# Antibody Fv design against a polymerase nucleotidyl transferase domain-containing protein

The target was a polymerase nucleotidyl transferase domain-containing protein from Bacteria candidate phyla.

Target sequence: MLIKAERKKLNKREINRIVTLFKDKLKQEKIPFQKVILFGSYAASAAHIDSDIDVAVILPQDVSRDVRQKVNDIAWWAKQINVKLEPHILGSNDFENDFISLPAEIKKYGIVA

Starting heavy and light chains, each numbered sequentially: VH: QVQLVQSGAEVKKPGSSVKVSCKASGGSLKLYLISWVRQAPGQGLEWMGWILPGLGTTNYAQKFQGRVIITADESSNTAYMELNSLKSEDTAVYYCAKLPENPSAESSPDSESNKDIWGQGTMVTVSS VL: DIVLTQTPLSLPVSLGDQASISCRSSQSVVDSGGYTLFHWYLQKPGQSPKLLIYKVSNRYSGVPDRFSGSGSGTDFTLKISRVEAEDLGVYFCSQTSEGFLVTFGAGTKLELK

Predicted structure:
């Protein structure tokens, strides 16, 4: 029997608790993130009951091999914290590239967490 | 190193409740999925549920749904398990534990996610 | 719920013997991300259980190389190449499924003939 996902729209306080705990998990696992940025529908005040909590994790472009291997587990850690938490991993050079649509959305509507 | 220290043994009557505590030292509980596992005398291990103390979210084994309440107090770095409507078959040692979480086979055993940490156990005896 | 069936329930040995313990799950223990969170524990009298093998075949810190785990899908095996006195006790298999739902096998008592 599977546990069903929580089926309510989250308020700002709940989102902040989830994202803060996620940042603390990244620190515990020694992921050298520069920023964690909330974006998507929750950042644009357009969230509904089924919306994901989209967060960008900005890493230095040249992380070590050991860190790159841990990056593969970030989505798994996110789901342990909240089933709606959706991390998106970006290198710092890619984040600064204005010709990529996701970084542009993040820069326009994102909330640094 | 994180250590889990549980409250002392308890003797309870049928129909009553018990609340067992699990205090962490050497680190914060808030990022761990803290499980409760019980073991009746001479029997196997039975997982009861978990809590994520940083958010207070829980998940319970179906057998215990409706009778068990798992809580945590982040400020005291302590998790609690309360079992209601006790019966003689609830006589067991109750453990709190952080069980392995890391999905990657390549992760070091030193990763916090892979750590295996058990409390010393709390004997709960239910008798008339 | 996923049921784990261990065989045998009691395994009498002489020191130096090979030992093999089987655990079969009622359904696949590979999660939606392709991970197999299948573990083996040893419990010695008067002690809490201790992790021996995590994720099918990885030895936990301090576990001697005479212990090995294998298996896939629904069938898993723990082997001890040469049983020593410190290996006596009760062995449990466990699995973790989606939602971090945990079940244990009933246990296998490894004991002297």
């Amino acid at each position: 029997m599977l546990i069903k996902a929580e089926r309510k729209k989250l308020n700002k306080r709940e989102i902040n608790r989830i994202v803060t705990l996620f940042k603390d998990k990244l620190k515990q696992e020694k992921i050298p993130f520069q920023k964690v940025i909330l974006f998507g529908s929750y950042a644009a005040s357009a969230a509904h009951i089924d919306s994901d909590i989209d967060v960008a994790v900005i890493l230095p472009q040249d992380v070590s091999r050991d860190v790159r291997q841990k990056v593969n587990d970030i989505a798994w850690w996110a789901k342990q914290i909240n089933v709606k938490l959706e991390p998106h991993i970006l290198g710092s050079n890619d984040f600064e590239n204005d010709f990529i649509s996701l970084p542009a959305e993040i820069k326009k509507y994102g909330i640094v967490a | 190193q994180v250590q889990l220290v549980q409250s002392g043994a308890e003797v309870k009557k049928p129909g009553s409740s018990v609340k067992v505590s699990c205090k962490a030292s050497g680190g914060s509980l808030k990022l761990y999925l803290i499980s409760w596992v019980r073991q009746a005398p001479g029997q196997g291990l039975e997982w009861m549920g978990w809590i994520l103390p940083g958010l207070g979210t829980t998940n319970y084994a179906q057998k215990f749904q409706g009778r068990v309440i798992i809580t945590a107090d982040e400020s005291s770095n302590t998790a609690y398990m309360e079992l209601n409507s006790l019966k003689s078959e609830d006589t067991a040692v109750y453990y709190c534990a952080k069980l392995p979480e890391n999905p990657s086979a390549e992760s070091s055993p030193d990763s916090e996610s892979n750590k295996d940490i058990w409390g010393q156990g709390t004997m709960v005896t239910v008798s008339s | 719920d996923i049921v784990l069936t261990q065989t045998p329930l009691s395994l009498p040995v002489s020191l130096g013997d090979q030992a093999s313990i089987s655990c079969r799950s009622s359904q696949s223990v590979v999660d939606s991300g392709g991970y197999t969170l299948f573990h083996w524990y040893l419990q010695k009298p008067g002690q809490s259980p201790k992790l021996l093998i995590y994720k099918v075949s990885n030895r936990y810190s301090g576990v001697p190389d005479r212990f090995s785990g294998s298996g896939s899908g629904t069938d898993f095996t723990l082997k001890i190449s040469r049983v020593e006195a410190e290996d006596l006790g009760v062995y449990f298999c466990s699995q973790t499924s989606e939602g971090f739902l945990v079940t244990f096998g009933a246990g296998t008592k490894l004991e002297l003939k």

All structures and binding outcomes here were computed by a predictive model, and none was measured experimentally.

## Light CDR1 and heavy CDR2

The first step mutated light Leu37 to Val, and predicted binding improved. Leucine had packed against target Trp76, which the shorter valine only grazed. Light Phe100 gained contacts with target Lys79 and Gln80, while heavy Glu101 lost its contact with Trp76. The smaller side chain may have let neighboring loops settle differently. This variant became the parent sequence.

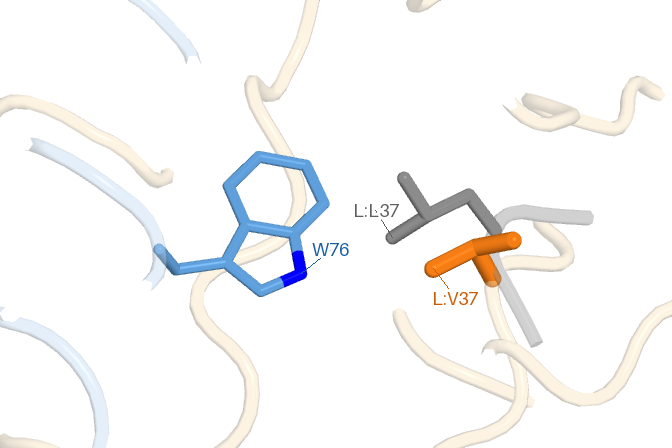
Light Leu37 to Val beside target Trp76, with the old side chain gray, the new one orange and target residues blue. The close-ups each come from a single predicted structure, whose polar contacts are dashed; the description keeps to bonds found in a majority of the models.

Mutating heavy Leu55 to Ile reduced predicted binding. Leucine had lain against target Arg17, Ile18, Leu21 and Ile81, with a backbone hydrogen bond to Arg17. Isoleucine kept only the packing on Arg17 and Ile18, suggesting that branching nearer the backbone fitted this largely hydrophobic patch less well.

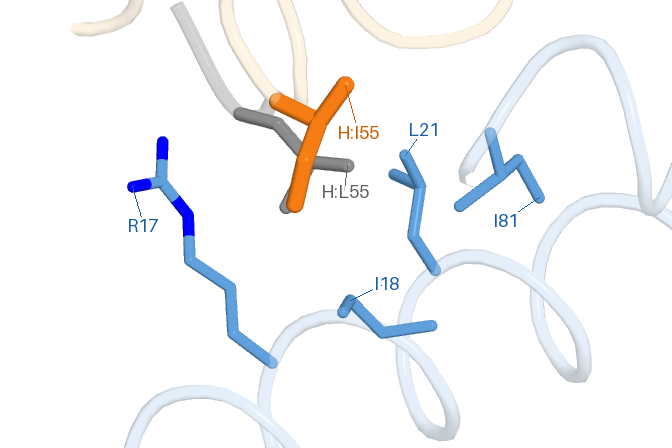
Heavy Leu55 to Ile among target Arg17, Ile18, Leu21 and Ile81.

## The surface around target Trp76 and Gln80

Heavy Ser28 to Glu, Leu33 to Pro and Glu101 to Gln were together disfavored by the calculation. Position 28 made no lasting contact in either form. Pro33 sat closer against target Gln80 than leucine had, Gln101 added a hydrogen bond to it, and heavy Asn102 gained one to target Asp73. Heavy Asp110, however, approached the like-charged target Asp66. That repulsion or proline's backbone constraint might have offset the gains.

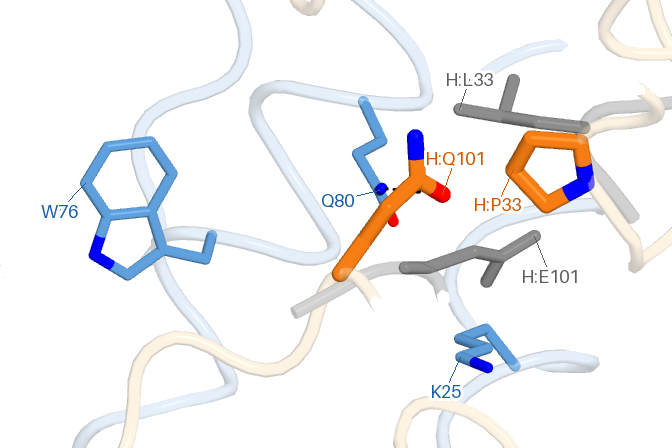
Heavy Glu101 to Gln and Leu33 to Pro, with target Lys25, Trp76 and Gln80.

Predicted binding also fell with heavy Tyr32 to Ser, light Tyr35 to Met and light Phe100 to Val. The tyrosines' slight contacts, with target Gln28 and Asn72 respectively, disappeared. Phe100 had spanned target Trp76, Lys79 and Gln80, whereas valine reached only target Ile3. Losing that broad aromatic surface was a plausible cause, though it was not tested separately.

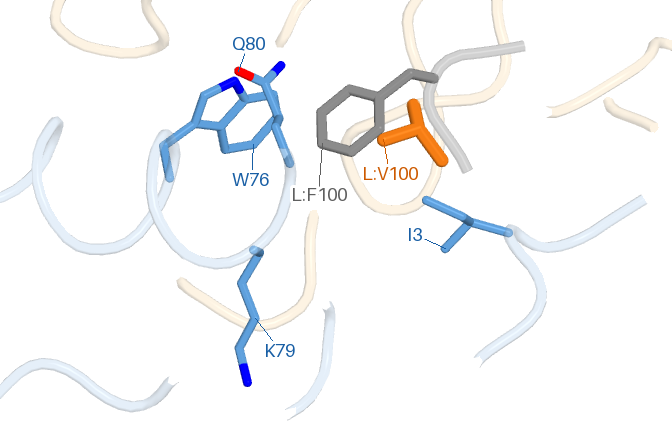
Light Phe100 to Val, with target Ile3, Trp76, Lys79 and Gln80.

## Heavy CDR1 and the CDR3 loops

The next step combined heavy Lys30 to Arg, heavy Ala105 to Ser and light Val37 to Leu, and reduced predicted binding. Arginine preserved lysine's salt bridge to target Asp24 and its packing on Leu21, while position 105 stayed off the target. Leu37 regained target Trp76, but light Phe100 lost target Lys79. This partly undid the first step, making the reversion the likeliest cause.

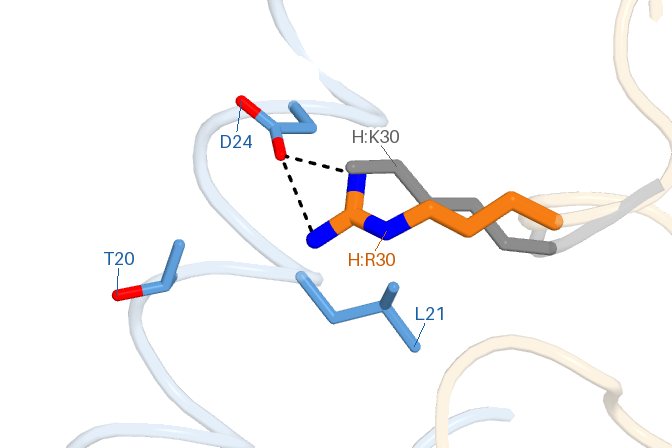
Heavy Lys30 to Arg near target Thr20, Leu21 and Asp24.

The calculation disfavored heavy Leu33 to His, heavy Ser108 to Glu and light Gly99 to Met as a set. His33 turned a marginal contact with target Gln80 into packing and a hydrogen bond to its backbone, and Met99 reached target Val83. Glu108 lay against target Lys70, which serine had only brushed, but brought negative charge near Asp66. Light Phe100 again lost target Lys79. Either drawback could have outweighed the new contacts.

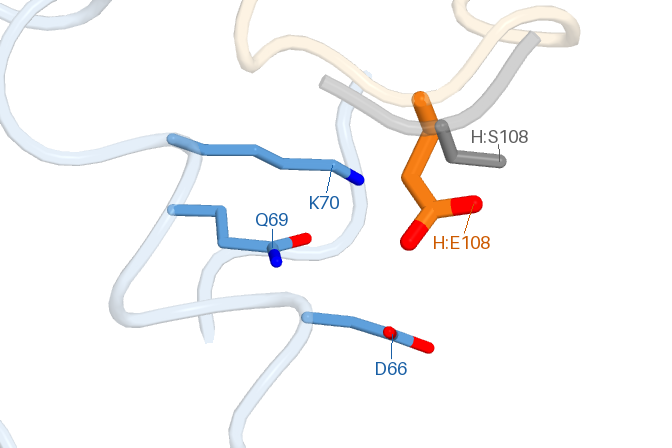
Heavy Ser108 to Glu beside target Asp66, Gln69 and Lys70.

Heavy Tyr32 to Arg, on its own, lowered predicted binding. Both side chains made only glancing contact with target Gln28, so the contacts did not explain the result.

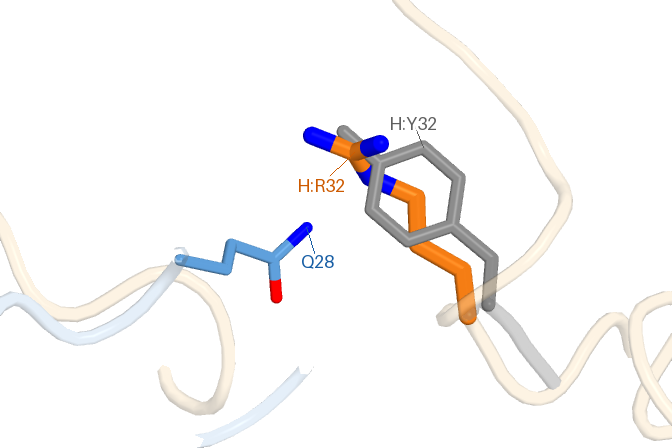
Heavy Tyr32 to Arg next to target Gln28.

With heavy Pro103 to Phe, predicted binding was reduced. Proline had lightly touched target Asp73 and Trp76, and phenylalanine packed more fully on Trp76 alone. Proline's rigidity may have done more for heavy CDR3 than the added aromatic contact could.

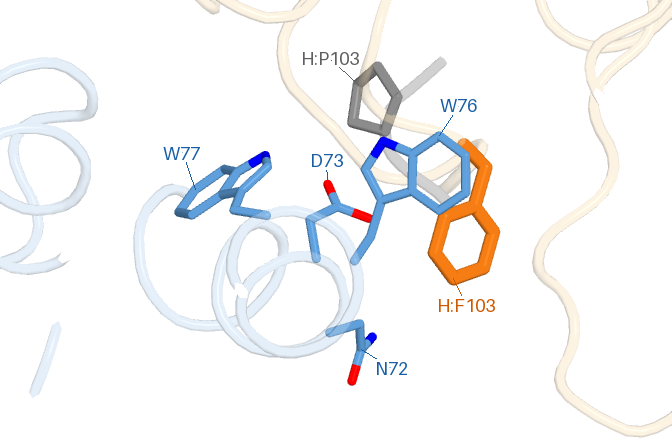
Heavy Pro103 to Phe, with target Asn72, Asp73, Trp76 and Trp77.

## The patch around target Leu21 and Ile81

Heavy Leu33 to Gln, Leu52 to Ser and Gly54 to Ser sharply reduced predicted binding, and the model could not place the antibody reliably. In the parent sequence, Leu33 had skimmed target Gln80, Leu52 had covered Leu21 and Ile81, and the Gly54 backbone had hydrogen-bonded to Arg17. Lost hydrophobic cover or a disturbed CDR2 turn could have been responsible, but the mutations were not separated.

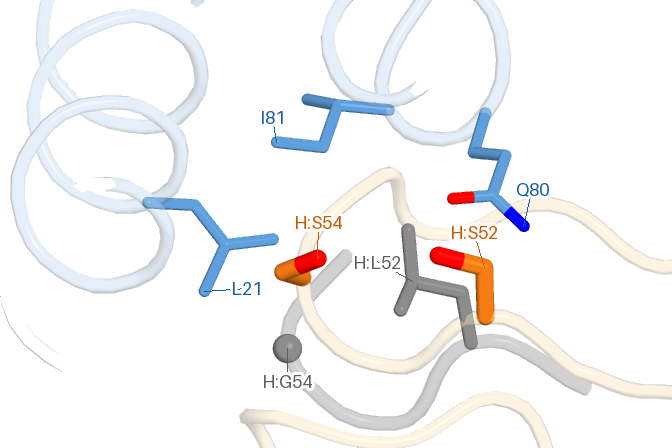
Heavy Gly54 to Ser and Leu52 to Ser, overlaid on the parent sequence's pose, with target Leu21, Gln80 and Ile81.

Heavy Leu55 to Phe was strongly disfavored by the calculation and likewise gave no dependable complex. The ring was probably too bulky for leucine's place among target Arg17, Ile18, Leu21 and Ile81. Together with the isoleucine result, this suggested that the site depended on shape as well as hydrophobicity.

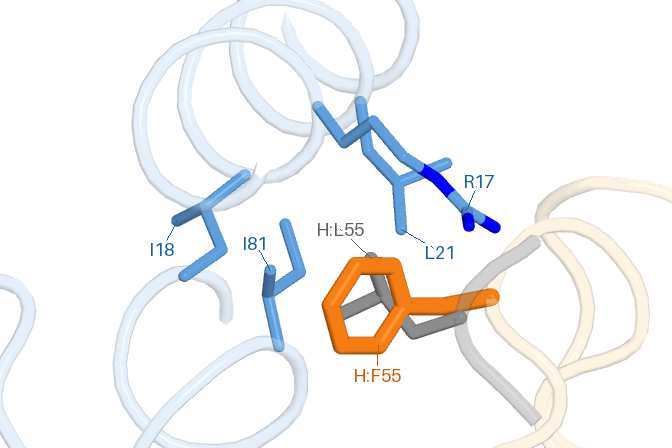
Heavy Leu55 to Phe, with target Arg17, Ile18, Leu21 and Ile81.

## Heavy-chain contacts with target Asp24, Gln80 and Asp73

Combining heavy Ser28 to Glu, Lys30 to Arg and Glu101 to Gln improved predicted binding. Glu28 remained clear of the target. Arg30 kept the salt bridge to target Asp24 and packed on it instead of Leu21. Gln101, whose amide can donate hydrogen bonds, formed one with target Gln80, where glutamate had only packed. Heavy Tyr32 and Asn102 gained hydrogen bonds to target Gln28 and Asp73 respectively, although heavy Leu31 lost target Lys25.

These polar contacts plausibly explained the gain, but no mutation could be credited individually. All three were carried into the new parent sequence.

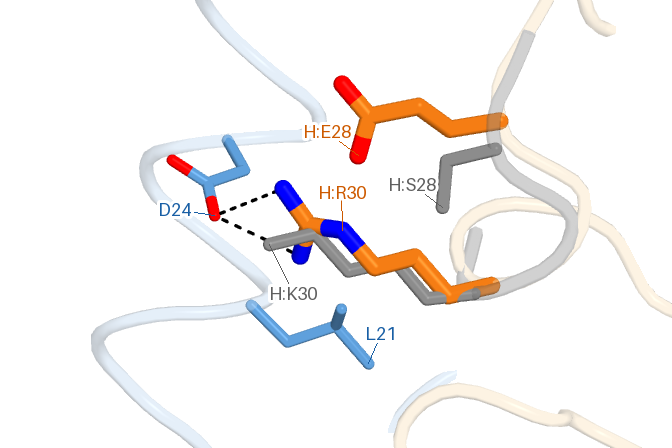
Heavy Lys30 to Arg and Ser28 to Glu, with target Leu21 and Asp24.

On this background, heavy Leu33 to Pro reduced predicted binding. Both residues packed on target Gln80, so the contacts offered no explanation. Proline may have strained the backbone, which would also fit the earlier step that included it.

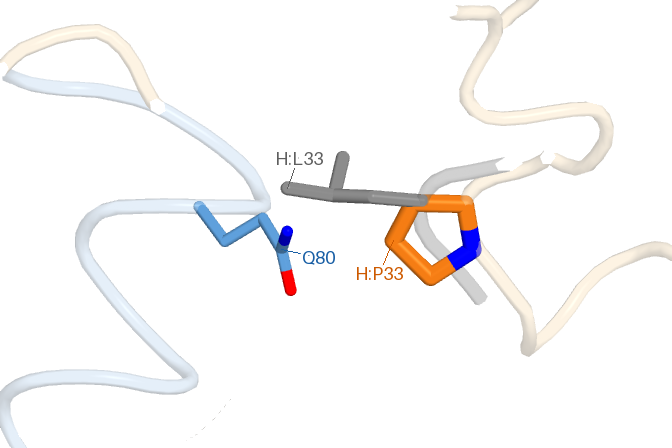
Heavy Leu33 to Pro beside target Gln80.

Predicted binding dropped steeply with heavy Leu33 to Pro, heavy Asn102 to Lys and light Leu101 to Arg. Pro33 scarcely reached target Gln80, and light position 101 stayed out of contact. Lys102 formed a salt bridge with target Asp73 but gave up asparagine's hydrogen bonds to Asp73 and Trp77. Heavy Ser113 also lost its hydrogen bond to target Lys25, suggesting that the loop had shifted.

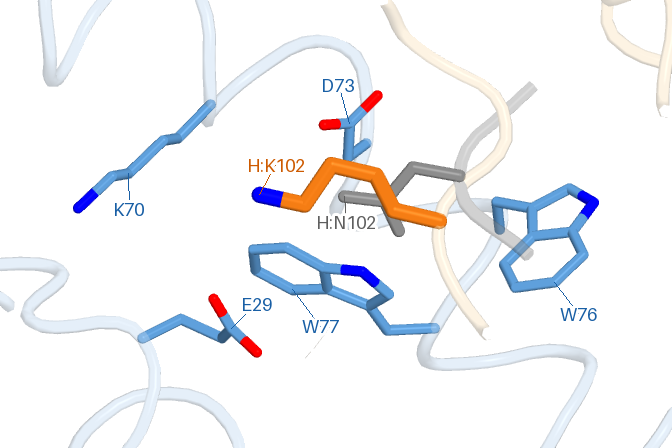
Heavy Asn102 to Lys, with target Glu29, Lys70, Asp73, Trp76 and Trp77.

Heavy Asn102 to Lys, Glu106 to Thr and Ser108 to Glu also greatly reduced predicted binding. Lys102 made the same trade, and position 106 stayed at the fringe of target Gln69. Glu108 lost serine's hydrogen bond to target Asp66 and its packing on Lys70, while heavy Ser111 and Glu112 lost hydrogen bonds to target Glu29.

Both Lys102 variants relieved the like-charge contact between heavy Asp110 and target Asp66 and still fared poorly. The compact asparagine may have anchored the loop, though lysine was never tested alone.

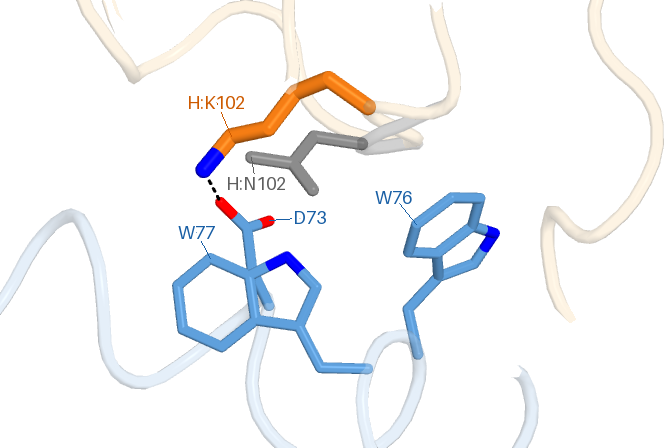
Heavy Asn102 to Lys beside target Asp73, Trp76 and Trp77.

## What the predictions favored

The best design carried light Leu37 to Val with heavy Ser28 to Glu, Lys30 to Arg and Glu101 to Gln. Its predicted binding was greatly improved over the start, with moderate confidence in the modelled interface.

Final sequences: VH: QVQLVQSGAEVKKPGSSVKVSCKASGGELRLYLISWVRQAPGQGLEWMGWILPGLGTTNYAQKFQGRVIITADESSNTAYMELNSLKSEDTAVYYCAKLPQNPSAESSPDSESNKDIWGQGTMVTVSS VL: DIVLTQTPLSLPVSLGDQASISCRSSQSVVDSGGYTVFHWYLQKPGQSPKLLIYKVSNRYSGVPDRFSGSGSGTDFTLKISRVEAEDLGVYFCSQTSEGFLVTFGAGTKLELK

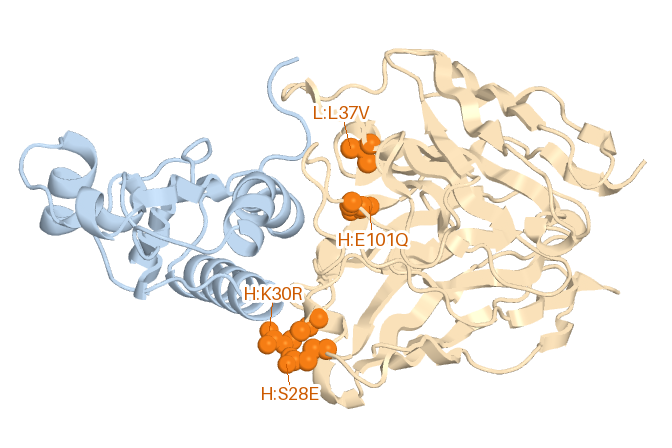
The final complex, with the target pale blue, the binder pale orange and side chains that differ from the start as orange spheres.

The predictions favored aliphatic cover of target Leu21 and Ile81 by heavy Leu52 and Leu55, with Gly54 between them. Around target Trp76, they favored the smaller valine at light 37, alongside aromatic light Phe100 and rigid heavy Pro103. The preferred design paired target Asp24 with a positive side chain at heavy 30. It also offered neutral hydrogen-bonding partners from the heavy chain: Tyr32 to target Gln28, Gln101 to Gln80, Asn102 to Asp73 and Trp77, Ser108 to Asp66, and Ser111 and Ser113 to Glu29.

As single mutations, the calculation disfavored isoleucine or phenylalanine at heavy 55, arginine at heavy 32, proline at heavy 33 and phenylalanine at heavy 103. Lysine at heavy 102 and glutamate at heavy 108, tested only in combinations, also looked worth avoiding.